Target, a PqqD family protein from Microbacterium: MSIGVAPSVGVEIADDAVYAAALPDGPIIVLRDSAQLIWQEAVGRERDQAIAAIAGLTGEAEGAISGPFHAFVDELVALGLLRED
Starting binder, an antibody Fv with heavy chain (HC) and light chain (LC): VH: QVQLVQSGGEVKKPGASVKVSCKASGYTFSTAFVSWVRQAPGQGLEWMGWIIEYLAITNYEQKFQGRVTMTTDTSTGTAYMELRSLTSDDTAVYYCARDDNGEIGIDFLGIYGVWGQGTTVTVSS VL: DIQLTQSPDSLAVSLGERATINCKSSQSLSYSSNGKYFLAWYQQKPGQPPKLLIYWASTRQSGVPDRFSGSGSGTDFTLTISSLQAEDVAVYYCQQALDQTLTFGGGTKVDIK

Predicted complex (target, then binder):
């Protein structure tokens, strides 16, 4: 199951943030720091692939990343901003 | 550990303008939202508008469009709200607010964990 | 525009007893089928700015005591103070954050009986 941006969601990428909103009038969120990293590595990947990519980039163990990663993606799916195919 | 410090209270005459400042500590928040909310004496909270500091994008509540201007100075971490053509109905405490938990990195527009101390504006004839 | 109606306007509760505050929205505050509800609760004491208590209808902000809880779904939401303390005397506001134009409820004043 690959993670993607949900239908009708607008994304604006700034230097140090990702802005995402469900269009046309949905809520706006800002993702910074670790949340920005998780978004950027998750979109276009399966969860395990994204976790491995983040581990490679940060030097953190996959086991330390897995829980926070799953919680983050689950939250954004619940908000209608991400989906898994 | 973001704190918002607002400019001091002001007394104005009808027809004048007021410009309230809101300065953030903790310079990691250039991408944050700033919302302005006012409260007339004995009344509830009234949203006025927001600005996304980094993008300089604003959204004003309909009743204030044409009278309000929200701006930022990113070099100083300061947001401004100017309200023009004041009447006695504009007597209120004016707050700035933003959501900032520092380290976590997910903020929602319009859900604010950090508020300024308020600026009292009194409009009297 | 989304309208929020709080009830009651004021409430007197004995120390240690439960206080219940209601907020009703003119439309659902969920954006997706698995949805979070885009409703927040704030506490405001005299002479102070508002303080965030609850967001997403039921998620407690860090540092907020366990006696504060939020519940509800769709259009009907509740803030509960399970055991009222003296420091809980304040006005409480609900606020929707579903759309980009924010709306506050009218407030509920909570006092000790």

Residues are numbered sequentially along each chain. The binding changes and structures here are a computer model's predictions; nobody has observed them in an experiment.

The modelled site centers on the target's strand I28 to R32, greasy except for the positive R32 at its end. Beside it lie a loop (L23 to P27) and helix residues F72, E75, L76, A78 and L79. In the starting design, the backbone of CDR-H3 pairs with I28, V30 and R32, while the light chain covers P27 and the helix.

Q: HC I106, in CDR-H3, packs against the target's L31, A35 and F72. Is I106V something I'd regret ordering, going by predicted binding?
A: Probably; predicted binding gets worse. The model finds no placement it trusts for V106, so its new contacts are unknown. Valine is smaller than isoleucine and may fill this greasy pocket less well. The start remains the running best.

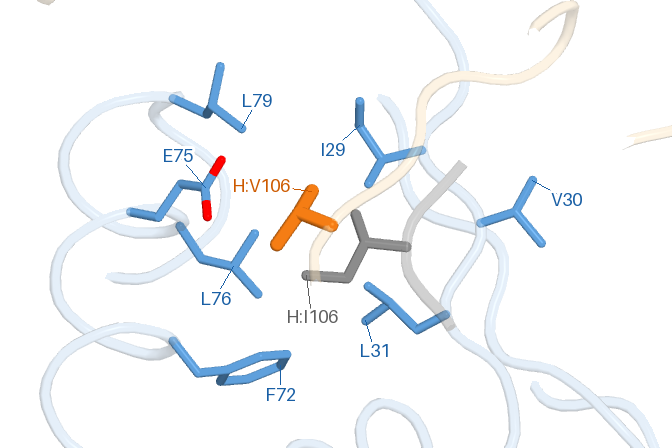
Close-up of HC I106V, old side chain gray and new one orange, with target residues including L31, F72 and L76 in blue. Throughout, dashed lines are the polar contacts of just the one model drawn; some don't hold up in repeat predictions, and the text doesn't count them.

Q: LC Y31, in CDR-L1, packs against the target's A22, G26 and P27, and its side chain hydrogen-bonds to the backbone of L23. Is the Y31Q variant predicted to be a stronger binder than the running best?
A: No, it is predicted to be much weaker. Q31 has no reliable modelled position. Glutamine is polar but has no aromatic ring to lay against P27 and its neighbors, which may be the cost. The running best is unchanged.

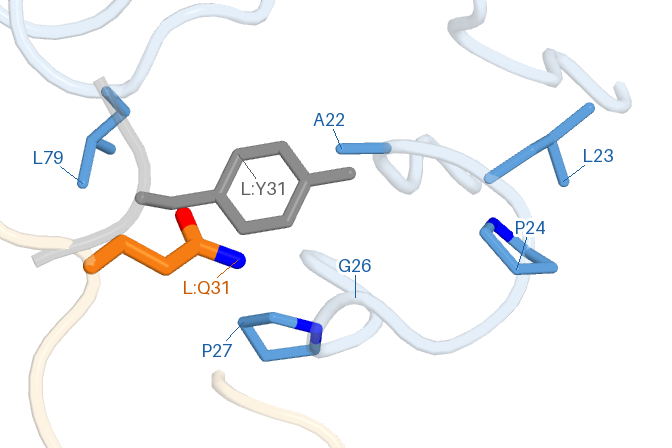
Close-up of LC Y31Q with target residues including A22, L23, G26 and P27.

Q: HC L109, in CDR-H3, packs on the target's I28 and pairs with it backbone to backbone. Does L109V reduce the binder's predicted affinity for the target?
A: Yes, predicted affinity seems to decrease. The new side chain can't be placed with confidence. Valine offers less greasy surface than leucine, a plausible loss beside I28. The swap is dropped.

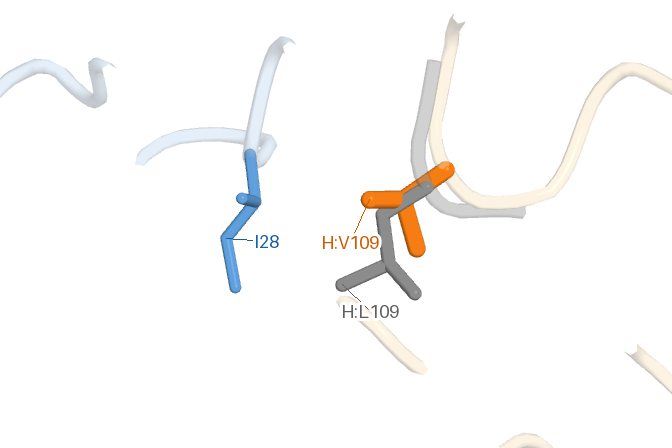
Close-up of HC L109V with target residue I28.

Q: LC Y31 still holds its place against A22, G26, P27 and the backbone of L23. I would like to ask, if you don't mind, whether Y31E is bad news for the predicted binding.
A: Yes, very bad news: predicted binding falls far. Again the model gives no dependable position. Glutamate, like glutamine, lacks the ring, and it also brings a negative charge to a mostly greasy patch. The start is still the running best.

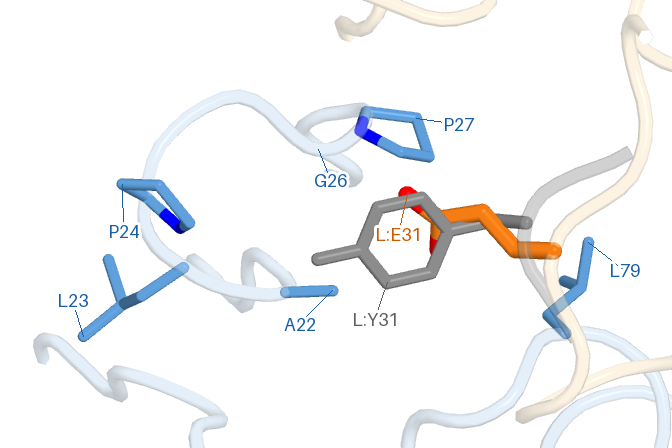
Close-up of LC Y31E, laid onto the earlier design's pose, with target residues including A22, L23, G26 and P27.

Q: This design makes three heavy-chain swaps. S30R is in CDR-H1, where S30 lies only loosely near the target's D16. D107Q and F108I are in CDR-H3, where D107 pairs with V30 through its backbone and forms a salt bridge with R32, and F108 packs on I29 and L79. Is the trio something I'd regret ordering, going by predicted binding?
A: No, it improves predicted binding and becomes the running best. Q107 keeps the V30 pairing and hydrogen-bonds to R32. R30 is still only loosely near D16, and I108 is only lightly in touch with I28 and I29. HC D99 now forms a salt bridge with R32, which may make up for the lost D107 charge. The swaps came together, so none can claim the gain.

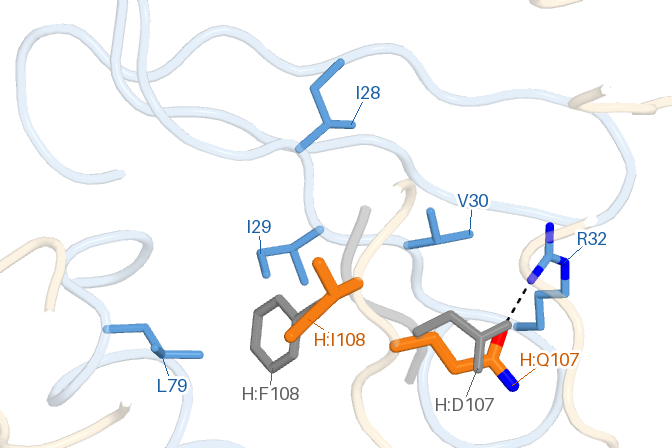
Close-up of HC D107Q and F108I with target residues I28, I29, V30, R32 and L79.

Q: LC N34, in CDR-L1, packs on the target's A78 and L79, and its side chain hydrogen-bonds to the backbone of A78. Is the N34S variant predicted to be a stronger binder than the running best?
A: Yes, stronger, and it takes over as the running best. S34 keeps only the L79 contact, while LC F38 now packs on L79 too. The smaller serine may leave more room for that ring, though the lost hydrogen bond points the other way.

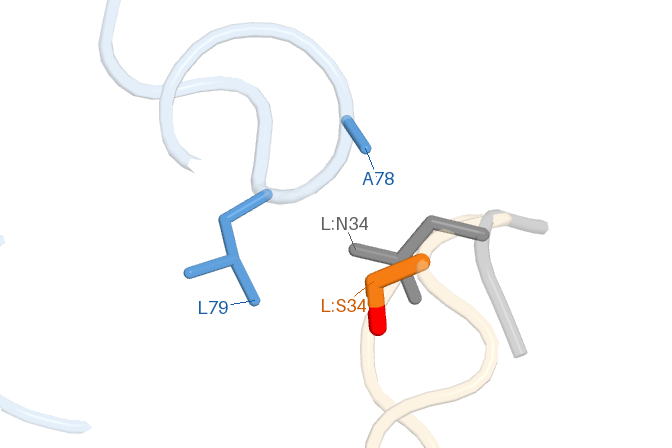
Close-up of LC N34S with target residues A78 and L79.

Q: HC A32, in CDR-H1, has no lasting contact with the target. Does A32Y reduce the binder's predicted affinity?
A: Yes, predicted affinity seems to decrease, and the swap is not kept. Y32 finds no lasting contact either. LC S32 gains a hydrogen bond to the backbone of A78, but HC D100 no longer packs on R32. Losing an acid's contact with that positive residue may be part of the cost.

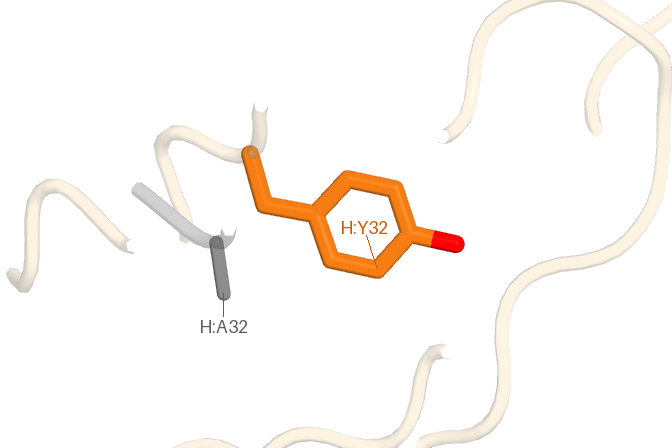
Close-up of HC A32Y, with no target residue close enough to be drawn.

Q: Three swaps again: HC I108F in CDR-H3, LC G35N in CDR-L1 and LC Q100R in CDR-L3. I108 lightly touches the target's I28 and I29, while G35 and Q100 have no steady contact. I would like to ask, if you don't mind, whether this is bad news for the predicted binding.
A: No, it's good news: predicted binding improves, and all three swaps carry forward. R100 packs on D25 and I28, and its side chain hydrogen-bonds to the backbone of G26. F108 touches no more than I108 did, and N35 touches nothing steadily. LC S32 and S33 also gain hydrogen bonds with A78. A positive side chain beside D25 is a likely help, but no swap was tested alone.

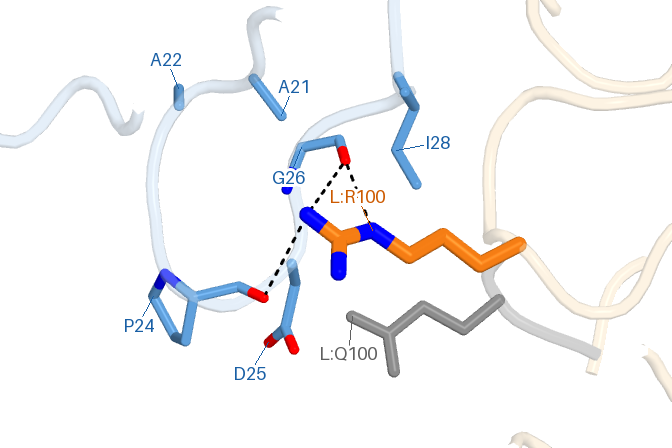
Close-up of LC Q100R with target residues including P24, D25, G26 and I28.

Q: This design combines HC A32Y in CDR-H1, Y54R in CDR-H2 and N101E in CDR-H3. None of the old residues has a steady target contact in the running best. Is it something I'd regret ordering, going by predicted binding?
A: Probably; predicted binding gets worse, and the running best stays. Yet the new residues do make contacts: Y32 with Y19, V30 and R32, R54 in a salt bridge with D16, and E101 with R32. Meanwhile HC D99 loses its salt bridge with R32, and I106 lets go of E75 and L76. Those losses may outweigh the gains, though the three swaps can't be separated.

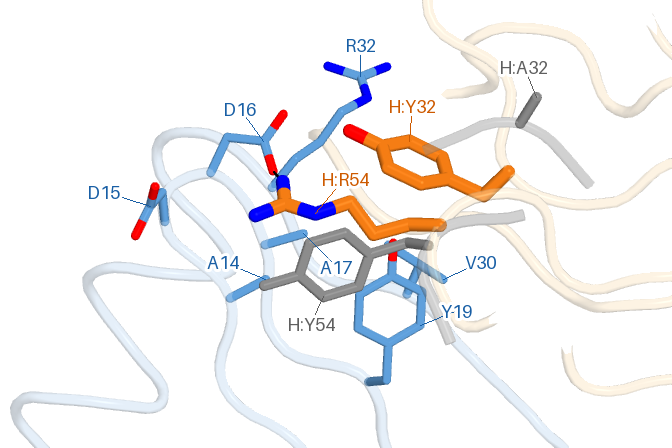
Close-up of HC A32Y and Y54R, the old binder laid onto the new pose, with target residues including D16, Y19, V30 and R32.

Q: HC Q107, in CDR-H3, now meets the target only through backbone pairing with V30. Is the Q107D variant predicted to be a stronger binder than the running best?
A: No, weaker, so Q107 stays. D107 keeps the same backbone pairing, and no other contact changes. The contacts don't explain the drop, especially as an acid might be expected to suit nearby R32.

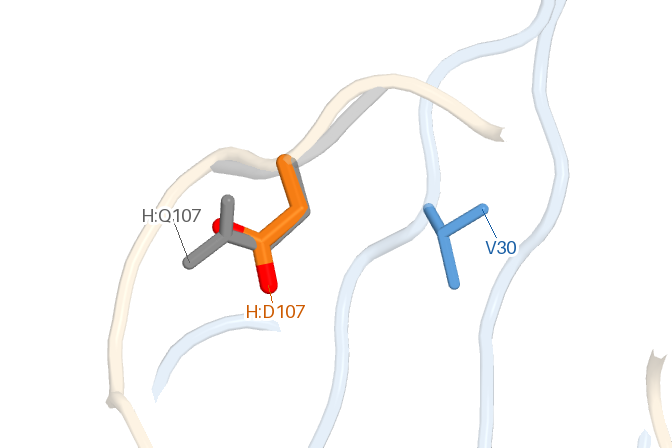
Close-up of HC Q107D with target residue V30.

Q: LC L98, in CDR-L3, packs on the target's P27. Does L98W reduce the binder's predicted affinity?
A: No, predicted affinity seems steady, and the running best keeps L98. W98 only grazes P27, while the backbone of HC D99 gains a hydrogen bond to R32. These changes may offset each other; greater size alone buys nothing here.

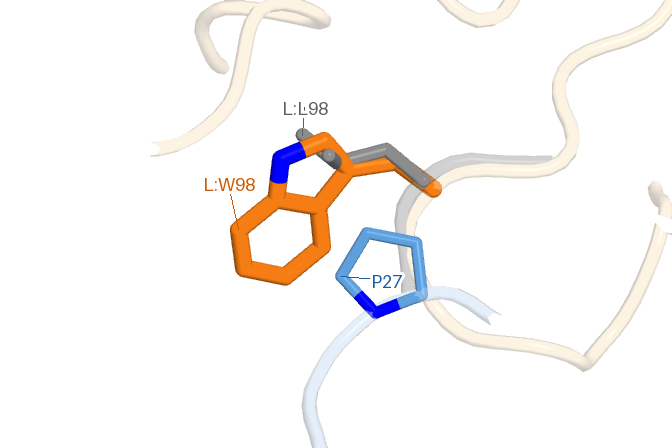
Close-up of LC L98W with target residue P27.

Q: LC D99, in CDR-L3, has no steady contact with the target. I would like to ask, if you don't mind, whether D99S is bad news for the predicted binding.
A: No, it's good news: predicted binding improves, and the swap is kept. S99 has no steady contact either, though HC F33 now packs on Y19. The swap removes a negative charge next to LC R100, but the contacts don't establish why it helps.

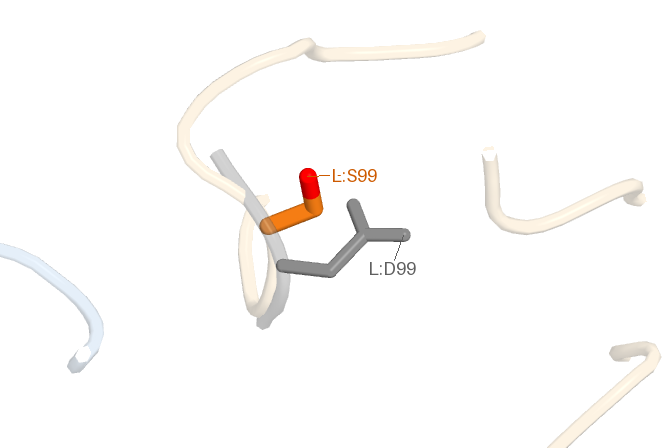
Close-up of LC D99S, with no target residue close enough to be drawn.

Q: Here HC A32Y, Y54R and Q107D come together. In the running best, A32 lightly touches the target's Y19 and R32, Y54 packs on A14, and Q107 pairs with V30 through its backbone. Is the trio something I'd regret ordering, going by predicted binding?
A: Probably; predicted binding gets far worse, and the trio is dropped. Y32 packs on R32, R54 stays on A14, and D107 keeps the V30 pairing. Lost are F33 on Y19, HC D100 on R32 and LC W56 on I29. Weaker cover of the strand may be to blame, but the swaps can't be told apart.

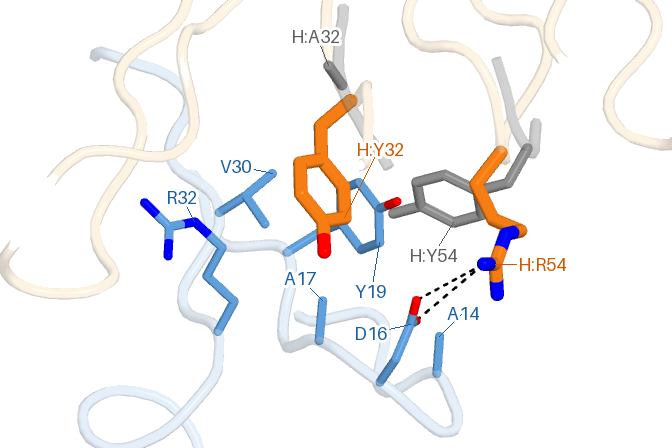
Close-up of HC Y54R and A32Y, the old binder laid onto the new pose, with target residues including A14, D16, Y19 and R32.

Q: LC F38, in CDR-L1, packs on the target's P27, I29 and L79. Is the F38M variant predicted to be a stronger binder than the running best?
A: No, much weaker, and F38 stays. M38 holds no steady contact. HC I52 and L55 gain contacts with Y19, but LC Y31 loses A22 and HC D100 loses R32. Methionine is greasy but has no flat aromatic ring, which may be what this spot needs.

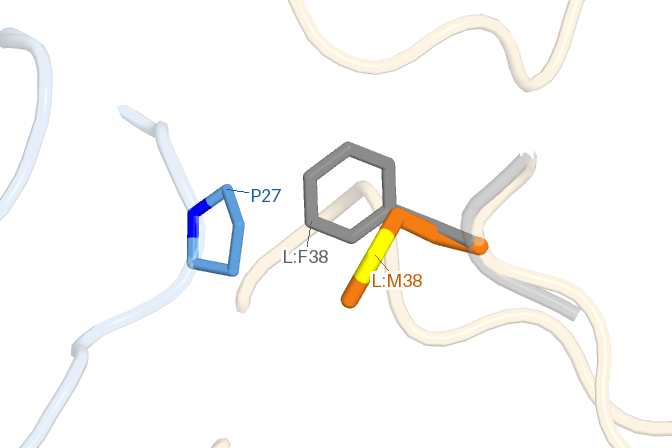
Close-up of LC F38M, the old binder laid onto the new pose, with target residue P27.

Q: This design pairs HC F29L and F33M, both in CDR-H1, with D100Y in CDR-H3. F29 barely meets the target's D16, F33 packs on Y19 and I28, and D100 packs on R32. Does the trio reduce the binder's predicted affinity?
A: Yes, predicted affinity seems to decrease greatly, so the running best stands. L29 and Y100 have no steady contact, and M33 only skims I28. HC F108 gains P27, I29 and L79, but the D99 salt bridge with R32 disappears. Loss of negative charge near R32 is one likely cause; the three swaps remain entangled.

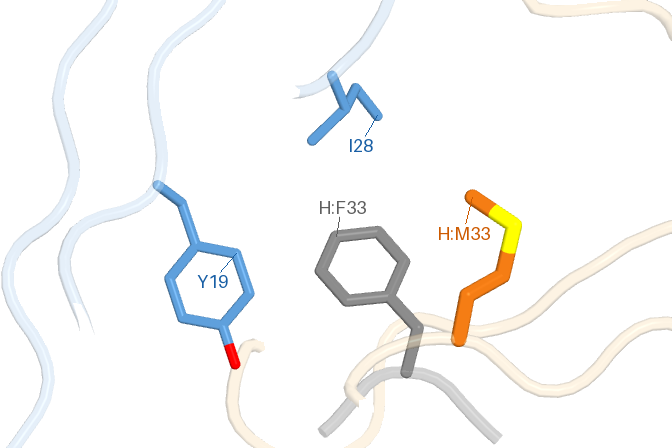
Close-up of HC F33M with target residues Y19 and I28.

Q: The running best has changed since HC Q107D was tried alone, though Q107 still pairs with V30 through its backbone. I would like to ask, if you don't mind, whether Q107D is bad news for the predicted binding now.
A: Yes, it's very bad news: predicted binding falls far, and Q107 stays. The V30 pairing survives once more. HC R30 gains a salt bridge with D16, while T31 loses its hydrogen bond to D16 and D100 its contact with R32. Those losses may contribute, but they hardly account for so large a drop.

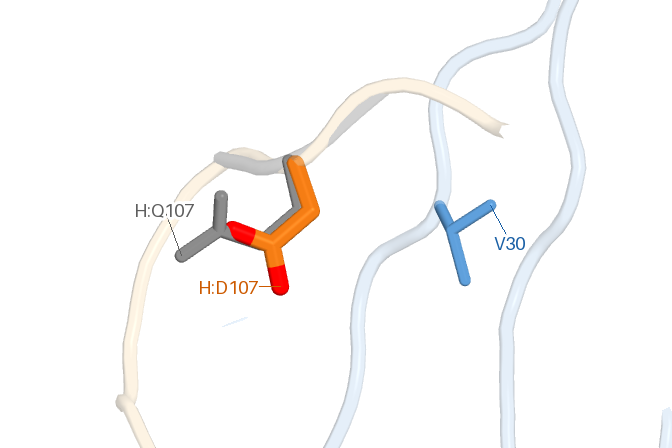
Close-up of HC Q107D with target residue V30.

Q: HC A32Y and Y54R return, now with I104T in CDR-H3. A32 lightly touches the target's Y19 and R32, Y54 packs on A14, and I104 just reaches S34. Is this something I'd regret ordering, going by predicted binding?
A: Probably; predicted binding gets far worse, and none of the swaps is kept. Y32 packs on V30 and R32, R54 forms a salt bridge with D16, and T104 makes only faint contacts. But T31 loses D16, F33 loses Y19, and D99 loses its salt bridge with R32. The new charge pair may not repay those losses, and the swaps can't be judged singly.

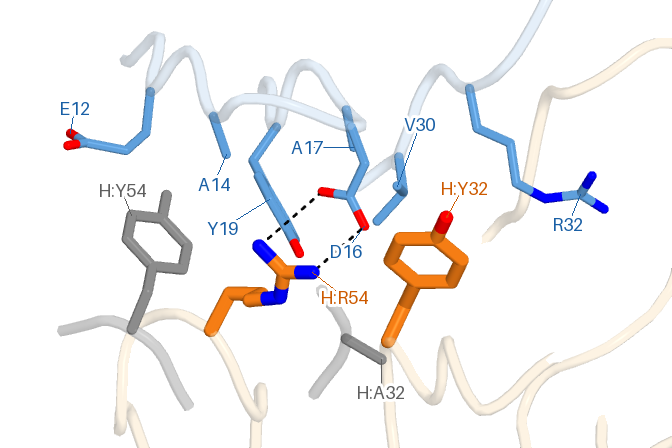
Close-up of HC Y54R and A32Y with target residues including A14, D16, Y19, V30 and R32.

The overall best is the design that gained LC D99S. It differs from the start by HC S30R and D107Q and LC N34S, G35N, D99S and Q100R, and it is predicted to bind far more strongly.
Final binder: VH: QVQLVQSGGEVKKPGASVKVSCKASGYTFRTAFVSWVRQAPGQGLEWMGWIIEYLAITNYEQKFQGRVTMTTDTSTGTAYMELRSLTSDDTAVYYCARDDNGEIGIQFLGIYGVWGQGTTVTVSS VL: DIQLTQSPDSLAVSLGERATINCKSSQSLSYSSSNKYFLAWYQQKPGQPPKLLIYWASTRQSGVPDRFSGSGSGTDFTLTISSLQAEDVAVYYCQQALSRTLTFGGGTKVDIK

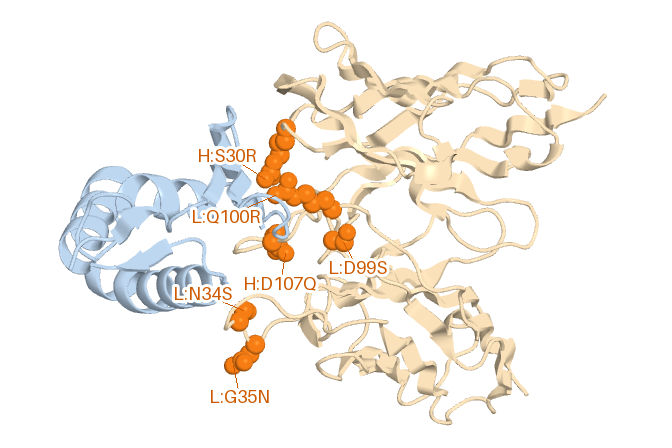
The whole final complex, target pale blue and binder pale orange, with the side chains that differ from the start as orange spheres.

Q: What does this target want from a binder?
A: The predictions favor a greasy, aromatic surface framed by well-placed charge. On the light chain, positions 31 and 38 want aromatic rings against P27 and its neighbors: glutamine and glutamate fail badly at 31, as does methionine at 38. On the heavy chain, 106 and 109 favor isoleucine and leucine over the smaller valine. F33 looks useful against Y19 and I28, but its replacement was tested only alongside other swaps.

R32 appears to want acids from HC D99 and D100, yet not at 107, where glutamine is favored over aspartate for reasons the contacts leave open. Near D25 and G26, arginine at LC 100 looks promising, though it arrived with two other swaps. Serine is favored at LC 34 and 99, even though 99 has no steady contact.

The predictions advise against tyrosine at HC 32: it does worse alone and in every combination tried, each time with an acid's contact to R32 lost. Arginine at HC 54 can reach D16, but it was only ever tried with that tyrosine, so its own effect is unknown. A new contact is no guarantee of better predicted binding if it disturbs those already holding the strand.